A protein surface that mixes exposed hydrocarbon, open backbone and charges of both signs poses a chemical problem: a binder must cover the greasy parts without leaving buried polar groups unpaired. Here that surface belonged to a DUF1735 domain-containing protein, and the binder was a nanobody.

Target sequence: MAKFINFNIVGGYDVATGAADASLNGDNLVAVDGILNVKAEAGLGGEYNVVLQLTGGLSCRVTCSTDADATDPAASIPSASNYLALMKKAVNRAITANPGGVKASVILPLDSDDPNIKYDESLRVYWKDILIS

Starting nanobody: QVQLVESGGGLVQAGGSLRLSCAASGYTSSIARIGWFRQAPGKEREGVAAMNWDESKPLYADSVKGRFTISRDKGKNTVYLQMDSLKPEDTATYYCAAEVYLGYRNYQYQWGQGTQVTVSS

The two are predicted to dock like this:
Amino acid sequence: MAKFINFNIVGGYDVATGAADASLNGDNLVAVDGILNVKAEAGLGGEYNVVLQLTGGLSCRVTCSTDADATDPAASIPSASNYLALMKKAVNRAITANPGGVKASVILPLDSDDPNIKYDESLRVYWKDILIS
Amino acid sequence: QVQLVESGGGLVQAGGSLRLSCAASGYTSSIARIGWFRQAPGKEREGVAAMNWDESKPLYADSVKGRFTISRDKGKNTVYLQMDSLKPEDTATYYCAAEVYLGYRNYQYQWGQGTQVTVSS
Repeated sequence: MAKFINFNIVGGYDVATGAADASLNGDNLVAVDGILNVKAEAGLGGEYNVVLQLTGGLSCRVTCSTDADATDPAASIPSASNYLALMKKAVNRAITANPGGVKASVILPLDSDDPNIKYDESLRVYWKDILIS
Repeated sequence: QVQLVESGGGLVQAGGSLRLSCAASGYTSSIARIGWFRQAPGKEREGVAAMNWDESKPLYADSVKGRFTISRDKGKNTVYLQMDSLKPEDTATYYCAAEVYLGYRNYQYQWGQGTQVTVSS
């Protein structure tokens, strides 16, 4: 059973300042034992977030985009109505995973429940920002 | 601490206009971003419009682009949502929200109490 879920960040981007932040890049681990609740929600201005309610009164917000470059996470994600549900499902899949190692990476599907959006394996969803508060 | 108070909601006919206000008080220099969310009964809360406190980078949900405008009165620390060409589907409780800077990489949302907007057909 995984002890951590992993948000691998590519083209890290501080959503609050609007600036590229390479210090975010790479694996960002969250202890599974520390997660009390998972939500997916739009942020200010419509960017897509996962919010993990953590032990100790903390929360973790992770933002995603289809754009590897750090430009504007909100403009890069399809606006399909079910994408927030897909994000929550992907996190829960990682939390319950039984990987061969100690971590499970959160993998977002390219497809959504929107029948007009077709799966394209060349399209990638990138985690851009992770903020614990 | 930052306090947010919304006003300007009400009943309006489809095609009409309404202007919401959000008065920010307290330590407003700690605000990084500010904007509006809305929630209709039985629906998830959704983002409507937001901008940086300095009014740069205004962003809008696709469903309101071209109809809604976010702005700020710097002299009064009041944020506005101008809502034009209103539709019945815009009916919701509208919330002002701010990302408040508490320290390096430490932000939290402060929320207003909400104001009701009802658009009749």

All structures and effects came from comparing computed models, and none was measured. Each candidate was made from, and judged against, the template, meaning the best design so far. Numbering runs sequentially along each chain, without antibody conventions, and residues are the nanobody's unless marked as the target's.

## Candidate 1

Gly35Thr (CDR1) and Ala50Leu (CDR2) enlarged small residues that, respectively, grazed and packed against target Leu44. Tyr107Phe (CDR3) removed the hydroxyl from a residue lying on target Ala16 and Leu131. The set was expected to hurt, and gave no reliable pose. Crowding around target Leu44 was a possible cause, though no mutation was isolated.

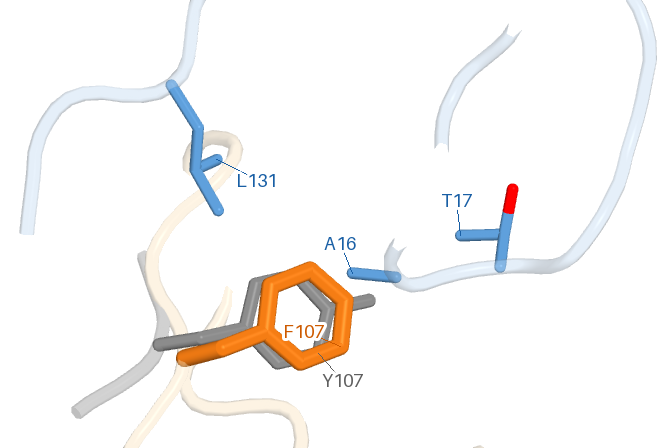
Tyr107Phe beside target Ala16, Thr17 and Leu131, with the old side chain gray, the new one orange and target residues blue. Here and below, any dashes link polar atoms that lie close in one sampled model; the text follows the consensus of the predictions, so the two can differ.

## Candidate 2

Pro58Thr and Leu59Asp altered CDR2, where Pro58 had no stable contact and Leu59 brushed target Gly45. This pair was expected to help and became the template. Thr58 made no lasting contact either, Asp59 packed against target Gly45 and Ala74, and Lys57 settled against target Asp72. Closer seating of the loop may have outweighed Asp59's proximity to the like charge of that aspartate.

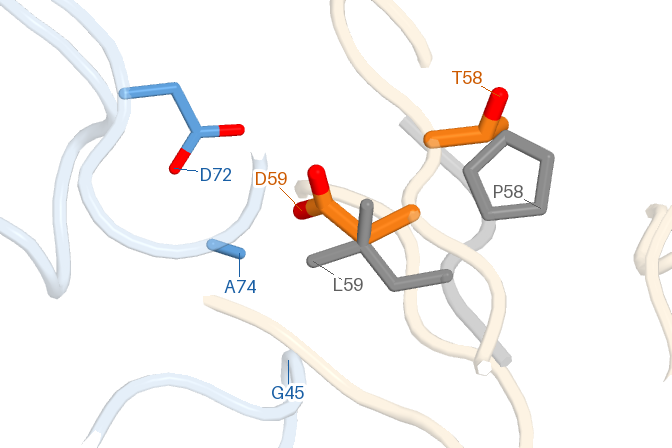
Leu59Asp and Pro58Thr with target Gly45, Asp72 and Ala74.

## Candidate 3

Lys57Arg and Glu99Asp (CDR3) altered residues that formed salt bridges with target Asp72 and Arg61, respectively; Glu99 also touched target Ala16. Essentially no change was expected, and the template stayed. Both bridges survived, Arg57 reached target Pro73, and the shorter Asp99 left target Ala16. Preserving the charges probably made the swaps tolerable.

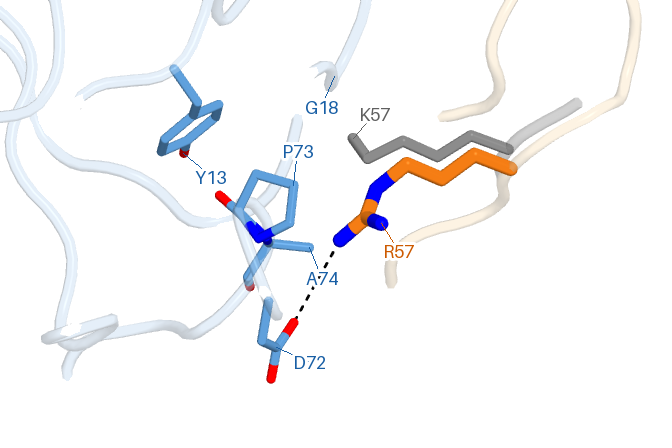
Lys57Arg among target Tyr13, Gly18, Asp72, Pro73 and Ala74.

## Candidate 4

In CDR3, Asn106Leu replaced a residue skimming target Leu131 and Ser133, while Tyr109His replaced one that packed on target Leu44 and hydrogen-bonded to its backbone. Together they were expected to hurt badly. No dependable pose emerged, perhaps because the shorter histidine could not reproduce tyrosine's contacts.

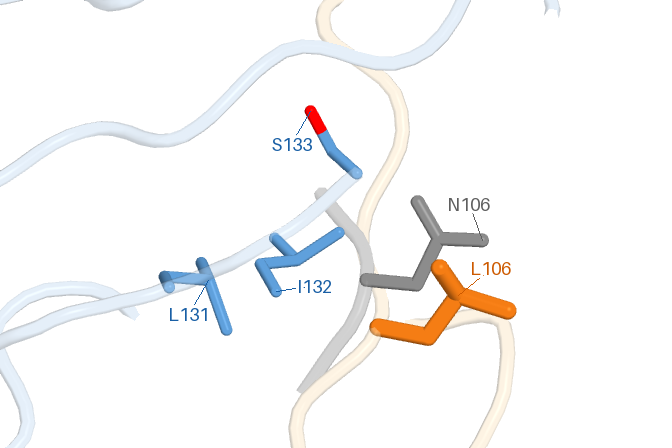
Asn106Leu near target Leu131, Ile132 and Ser133.

## Candidate 5

Asp59Ile removed the carboxylate that sat against target Gly45 and Ala74, close to target Asp72. It was expected to hurt despite relieving the charge repulsion. Ile59 kept only the glycine contact, and Asn52 lost its hydrogen bond to the backbone of target Thr17, suggesting that CDR2 had shifted.

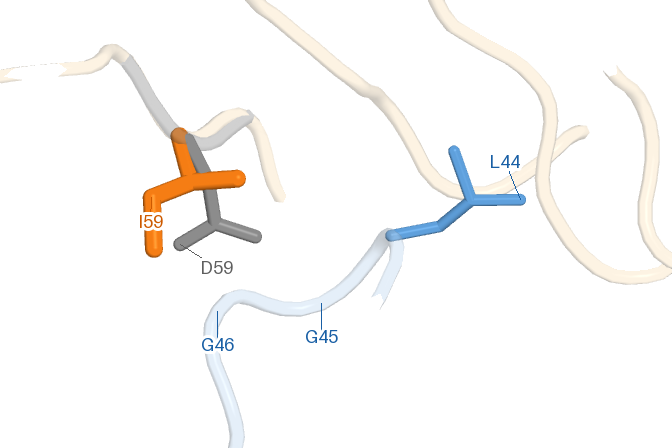
Asp59Ile with target Leu44, Gly45 and Gly46, the old binder laid onto the new pose.

## Candidate 6

Arg33Trp (CDR1) removed an arginine that lay on target Leu44 and paired with target Glu47. Arg105Gln (CDR3) removed another that bridged target Asp14 and Asp129 and bonded to the backbone of target Ile130. The combination was expected to hurt severely, and no convincing complex formed. Lost charge pairing at either position could account for this.

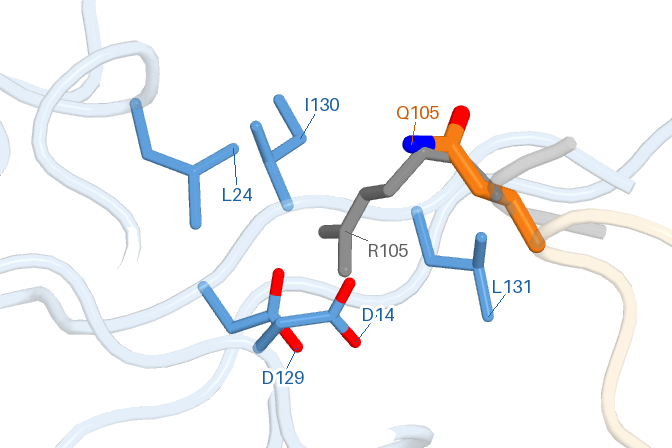
Arg105Gln with target Asp14, Leu24, Asp129, Ile130 and Leu131.

## Candidate 7

Lys57Met and Glu99Phe put hydrophobic side chains in place of the partners of target Asp72 and Arg61. These mutations were expected to hurt greatly, leaving the pose uncertain. Neither could form a salt bridge, which plausibly left the target's charges uncompensated.

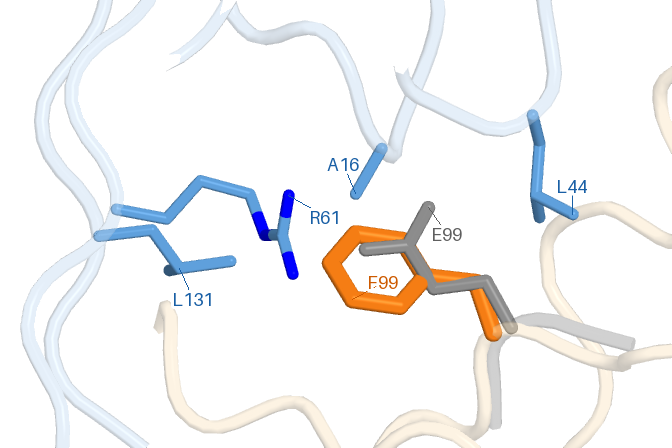
Glu99Phe with target Ala16, Leu44, Arg61 and Leu131.

## Candidate 8

Lys57Tyr and Glu99Tyr replaced the same salt-bridging residues with rings able to hydrogen-bond. Again the pair was expected to hurt badly, with no trustworthy pose. Hydroxyls apparently could not stand in for charge, although added bulk may also have mattered.

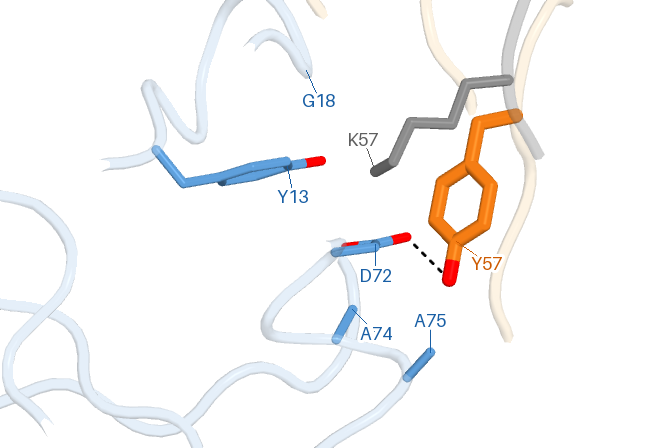
Lys57Tyr with target Tyr13, Gly18, Asp72, Ala74 and Ala75.

## Candidate 9

Asn52Tyr enlarged a CDR2 residue that hydrogen-bonded to the backbone of target Thr17. It was expected to help greatly and entered the template. Tyr52 lay against target Thr17 and Gly18 and bonded to the backbone of target Val15, while Val48 gained a backbone bond with target Leu44. The ring probably suited this loop because it could cover small residues while still offering a polar tip.

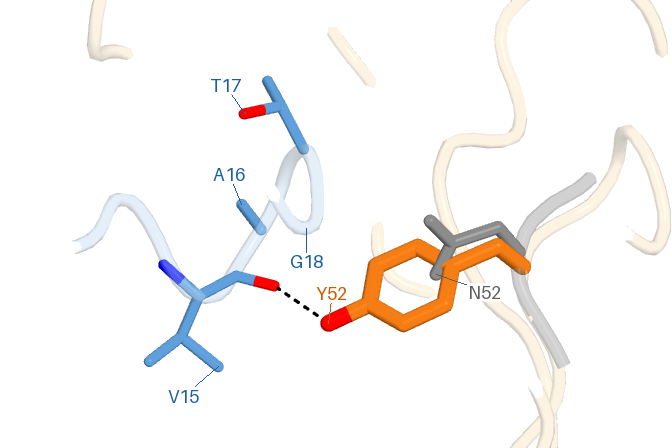
Asn52Tyr with target Val15, Ala16, Thr17 and Gly18.

## Candidate 10

Glu55Gly changed a CDR2 residue without stable contacts. In CDR3, Ala97Val and Asn106Leu changed residues that grazed target Leu44 and target Leu131 and Ser133, respectively. The trio was expected to help, and all three were carried forward. Val97 packed against target Leu44 and Leu106 against target Ser133, although Val48's backbone bond disappeared and Gly55 made no steady contact. Fuller packing was a likely contributor, but credit could not be divided. The tolerance of Leu106 here pointed to Tyr109His as candidate 4's problem.

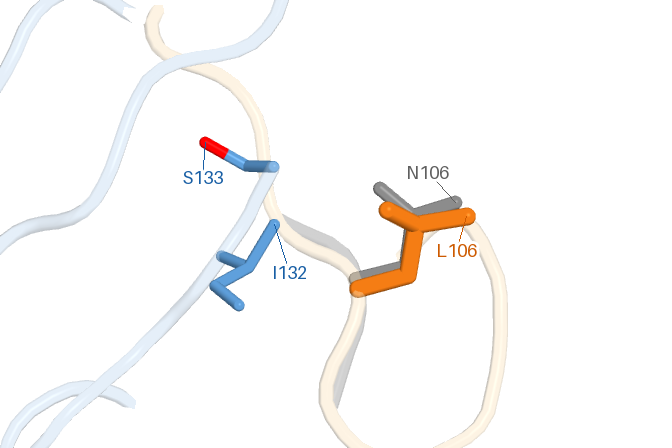
Asn106Leu beside target Ile132 and Ser133.

## Candidate 11

Tyr52Val removed the ring covering target Thr17 and Gly18 and the bond to target Val15. This mutation was expected to hurt. Valine only brushed the loop, and Lys57 lost its hydrogen bonds to target Tyr13 and Gly18. New contacts of Ala32 and Arg33 with target Ala16 seemingly could not make up for the lost reach.

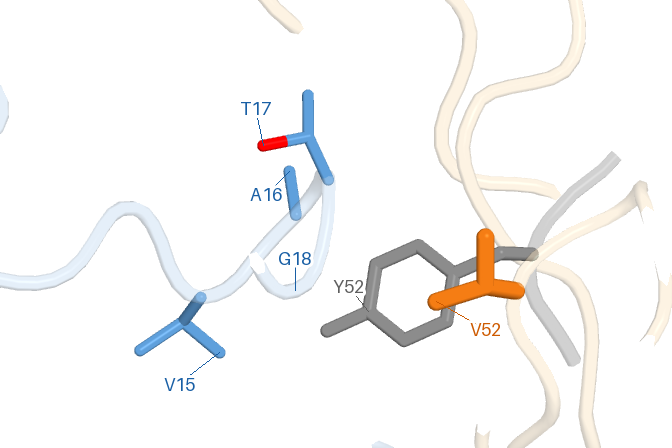
Tyr52Val with target Val15, Ala16, Thr17 and Gly18.

## Candidate 12

Ala32Pro changed a CDR1 residue in faint contact with target Ala16. It was expected to hurt substantially. Pro32 packed against that alanine, but Lys57 lost its bond to target Gly18, Asp62 left target Ile77, and Arg45 approached the like-charged target Lys39. Proline's constrained backbone may have displaced the binder.

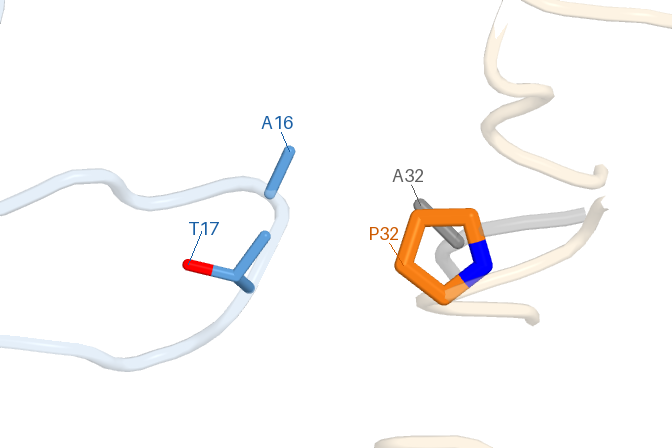
Ala32Pro beside target Ala16 and Thr17.

## Candidate 13

Asp59Leu restored the original leucine where aspartate touched target Gly45 and Ala74. The reversion was expected to hurt. Leu59 kept both contacts, but backbone bonds from Ala49 to target Leu44 and from Tyr107 to target Ser133 vanished. As with isoleucine, the losses lay elsewhere, so local packing did not explain the preference for aspartate.

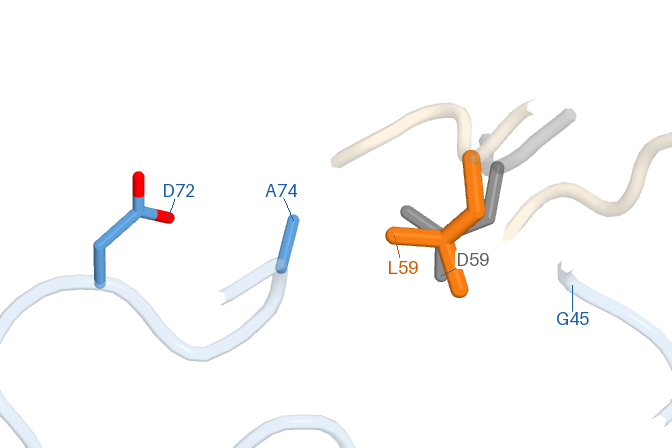
Asp59Leu with target Gly45, Asp72 and Ala74.

## Candidate 14

Ala50Val enlarged a residue against target Leu44, Glu99Trp removed the partner of target Arg61, and Tyr107Trp widened the ring on target Ala16 and Leu131. The set was expected to hurt severely and yielded no credible pose. Overcrowding and the lost salt bridge were both possible causes.

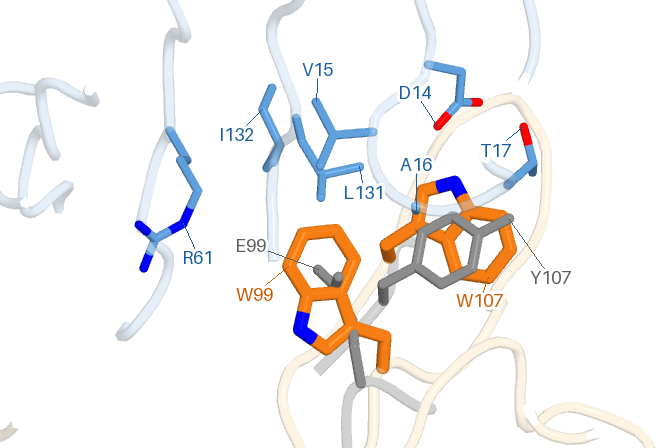
Tyr107Trp and Glu99Trp with target Asp14, Val15, Ala16, Thr17, Arg61, Leu131 and Ile132.

## Candidate 15

Tyr52Phe deleted the hydroxyl from the residue bonded to target Val15, and Arg105Ala truncated the partner of target Asp14 and Asp129. Jointly they were expected to hurt a great deal. Phe52 kept its packing without the bond, and Ala105 merely grazed target Leu131. The framework also lost a salt bridge to target Glu41 and backbone bonds to target Ala42 and Leu44. Removing polar anchors probably loosened the whole interface.

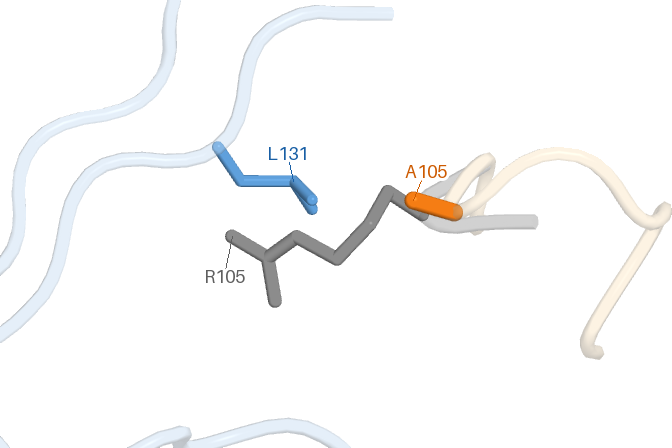
Arg105Ala beside target Leu131, the old binder laid onto the new pose.

## Candidate 16

Leu106Met changed the residue on target Ser133, and Tyr107Arg replaced the ring on target Ala16 and Leu131. The two were expected to hurt. Met106 moved to target Ile132, and Arg107 retained the packing and gained a salt bridge with target Asp14. However, CDR3's backbone bonding shifted to target Ile132, and Ala49 lost its bond to target Leu44. That rearrangement may have cost more than the bridge returned.

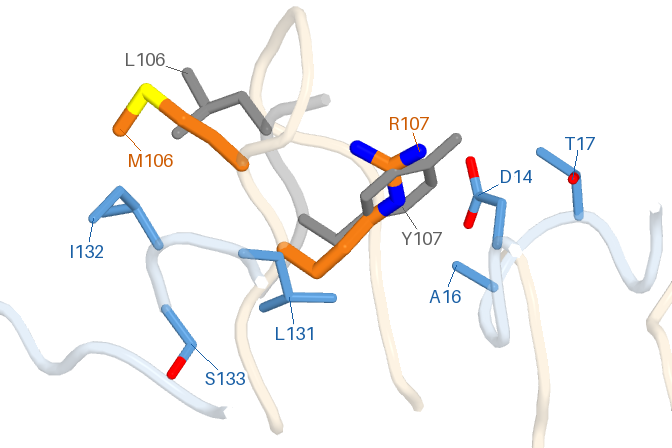
Tyr107Arg and Leu106Met with target Asp14, Ala16, Thr17, Leu131, Ile132 and Ser133.

## The resulting design

Candidate 10 was the best overall, carrying Asn52Tyr, Glu55Gly, Pro58Thr, Leu59Asp, Ala97Val and Asn106Leu. It had a confidently modelled interface and was predicted to be far better than the starting nanobody.

Final sequence: QVQLVESGGGLVQAGGSLRLSCAASGYTSSIARIGWFRQAPGKEREGVAAMYWDGSKTDYADSVKGRFTISRDKGKNTVYLQMDSLKPEDTATYYCVAEVYLGYRLYQYQWGQGTQVTVSS

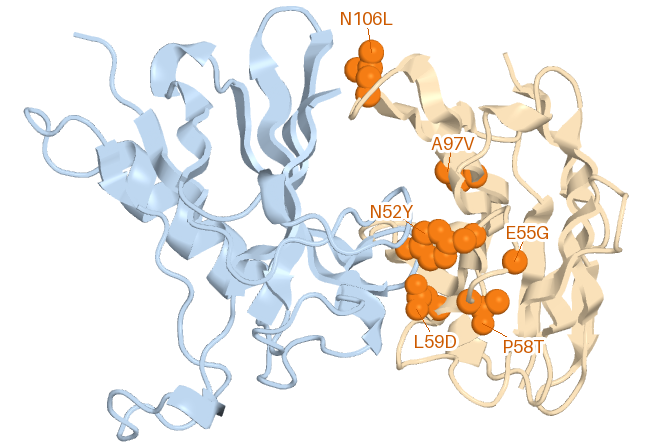
The final complex, with the target pale blue, the binder pale orange and side chains differing from the start as orange spheres.

## What the target asked of a binder

The predictions favored a snug enclosure of target Leu44 by Arg33, Phe37, Ala50, Val97 and Tyr109, with Gly47 and Ala49 bonding to the target's backbone. Around it, they favored complementary charges: Arg33 for target Glu47, Arg45 for target Glu41, lysine or arginine at 57 near target Asp72, an acid at 99 for target Arg61, and Arg105 for target Asp14 and Asp129. Tyr107 covered target Ala16 and Leu131, with Leu106 alongside.

The clearest single-position preferences were tyrosine at 52, combining packing with a hydrogen bond, and aspartate over leucine or isoleucine at 59. The predictions argued against proline at 32 and valine at 52. From combined mutations only, they also disfavored neutralizing 33, 57, 99 or 105, enlarging 35 or 50, and replacing Tyr107 or Tyr109.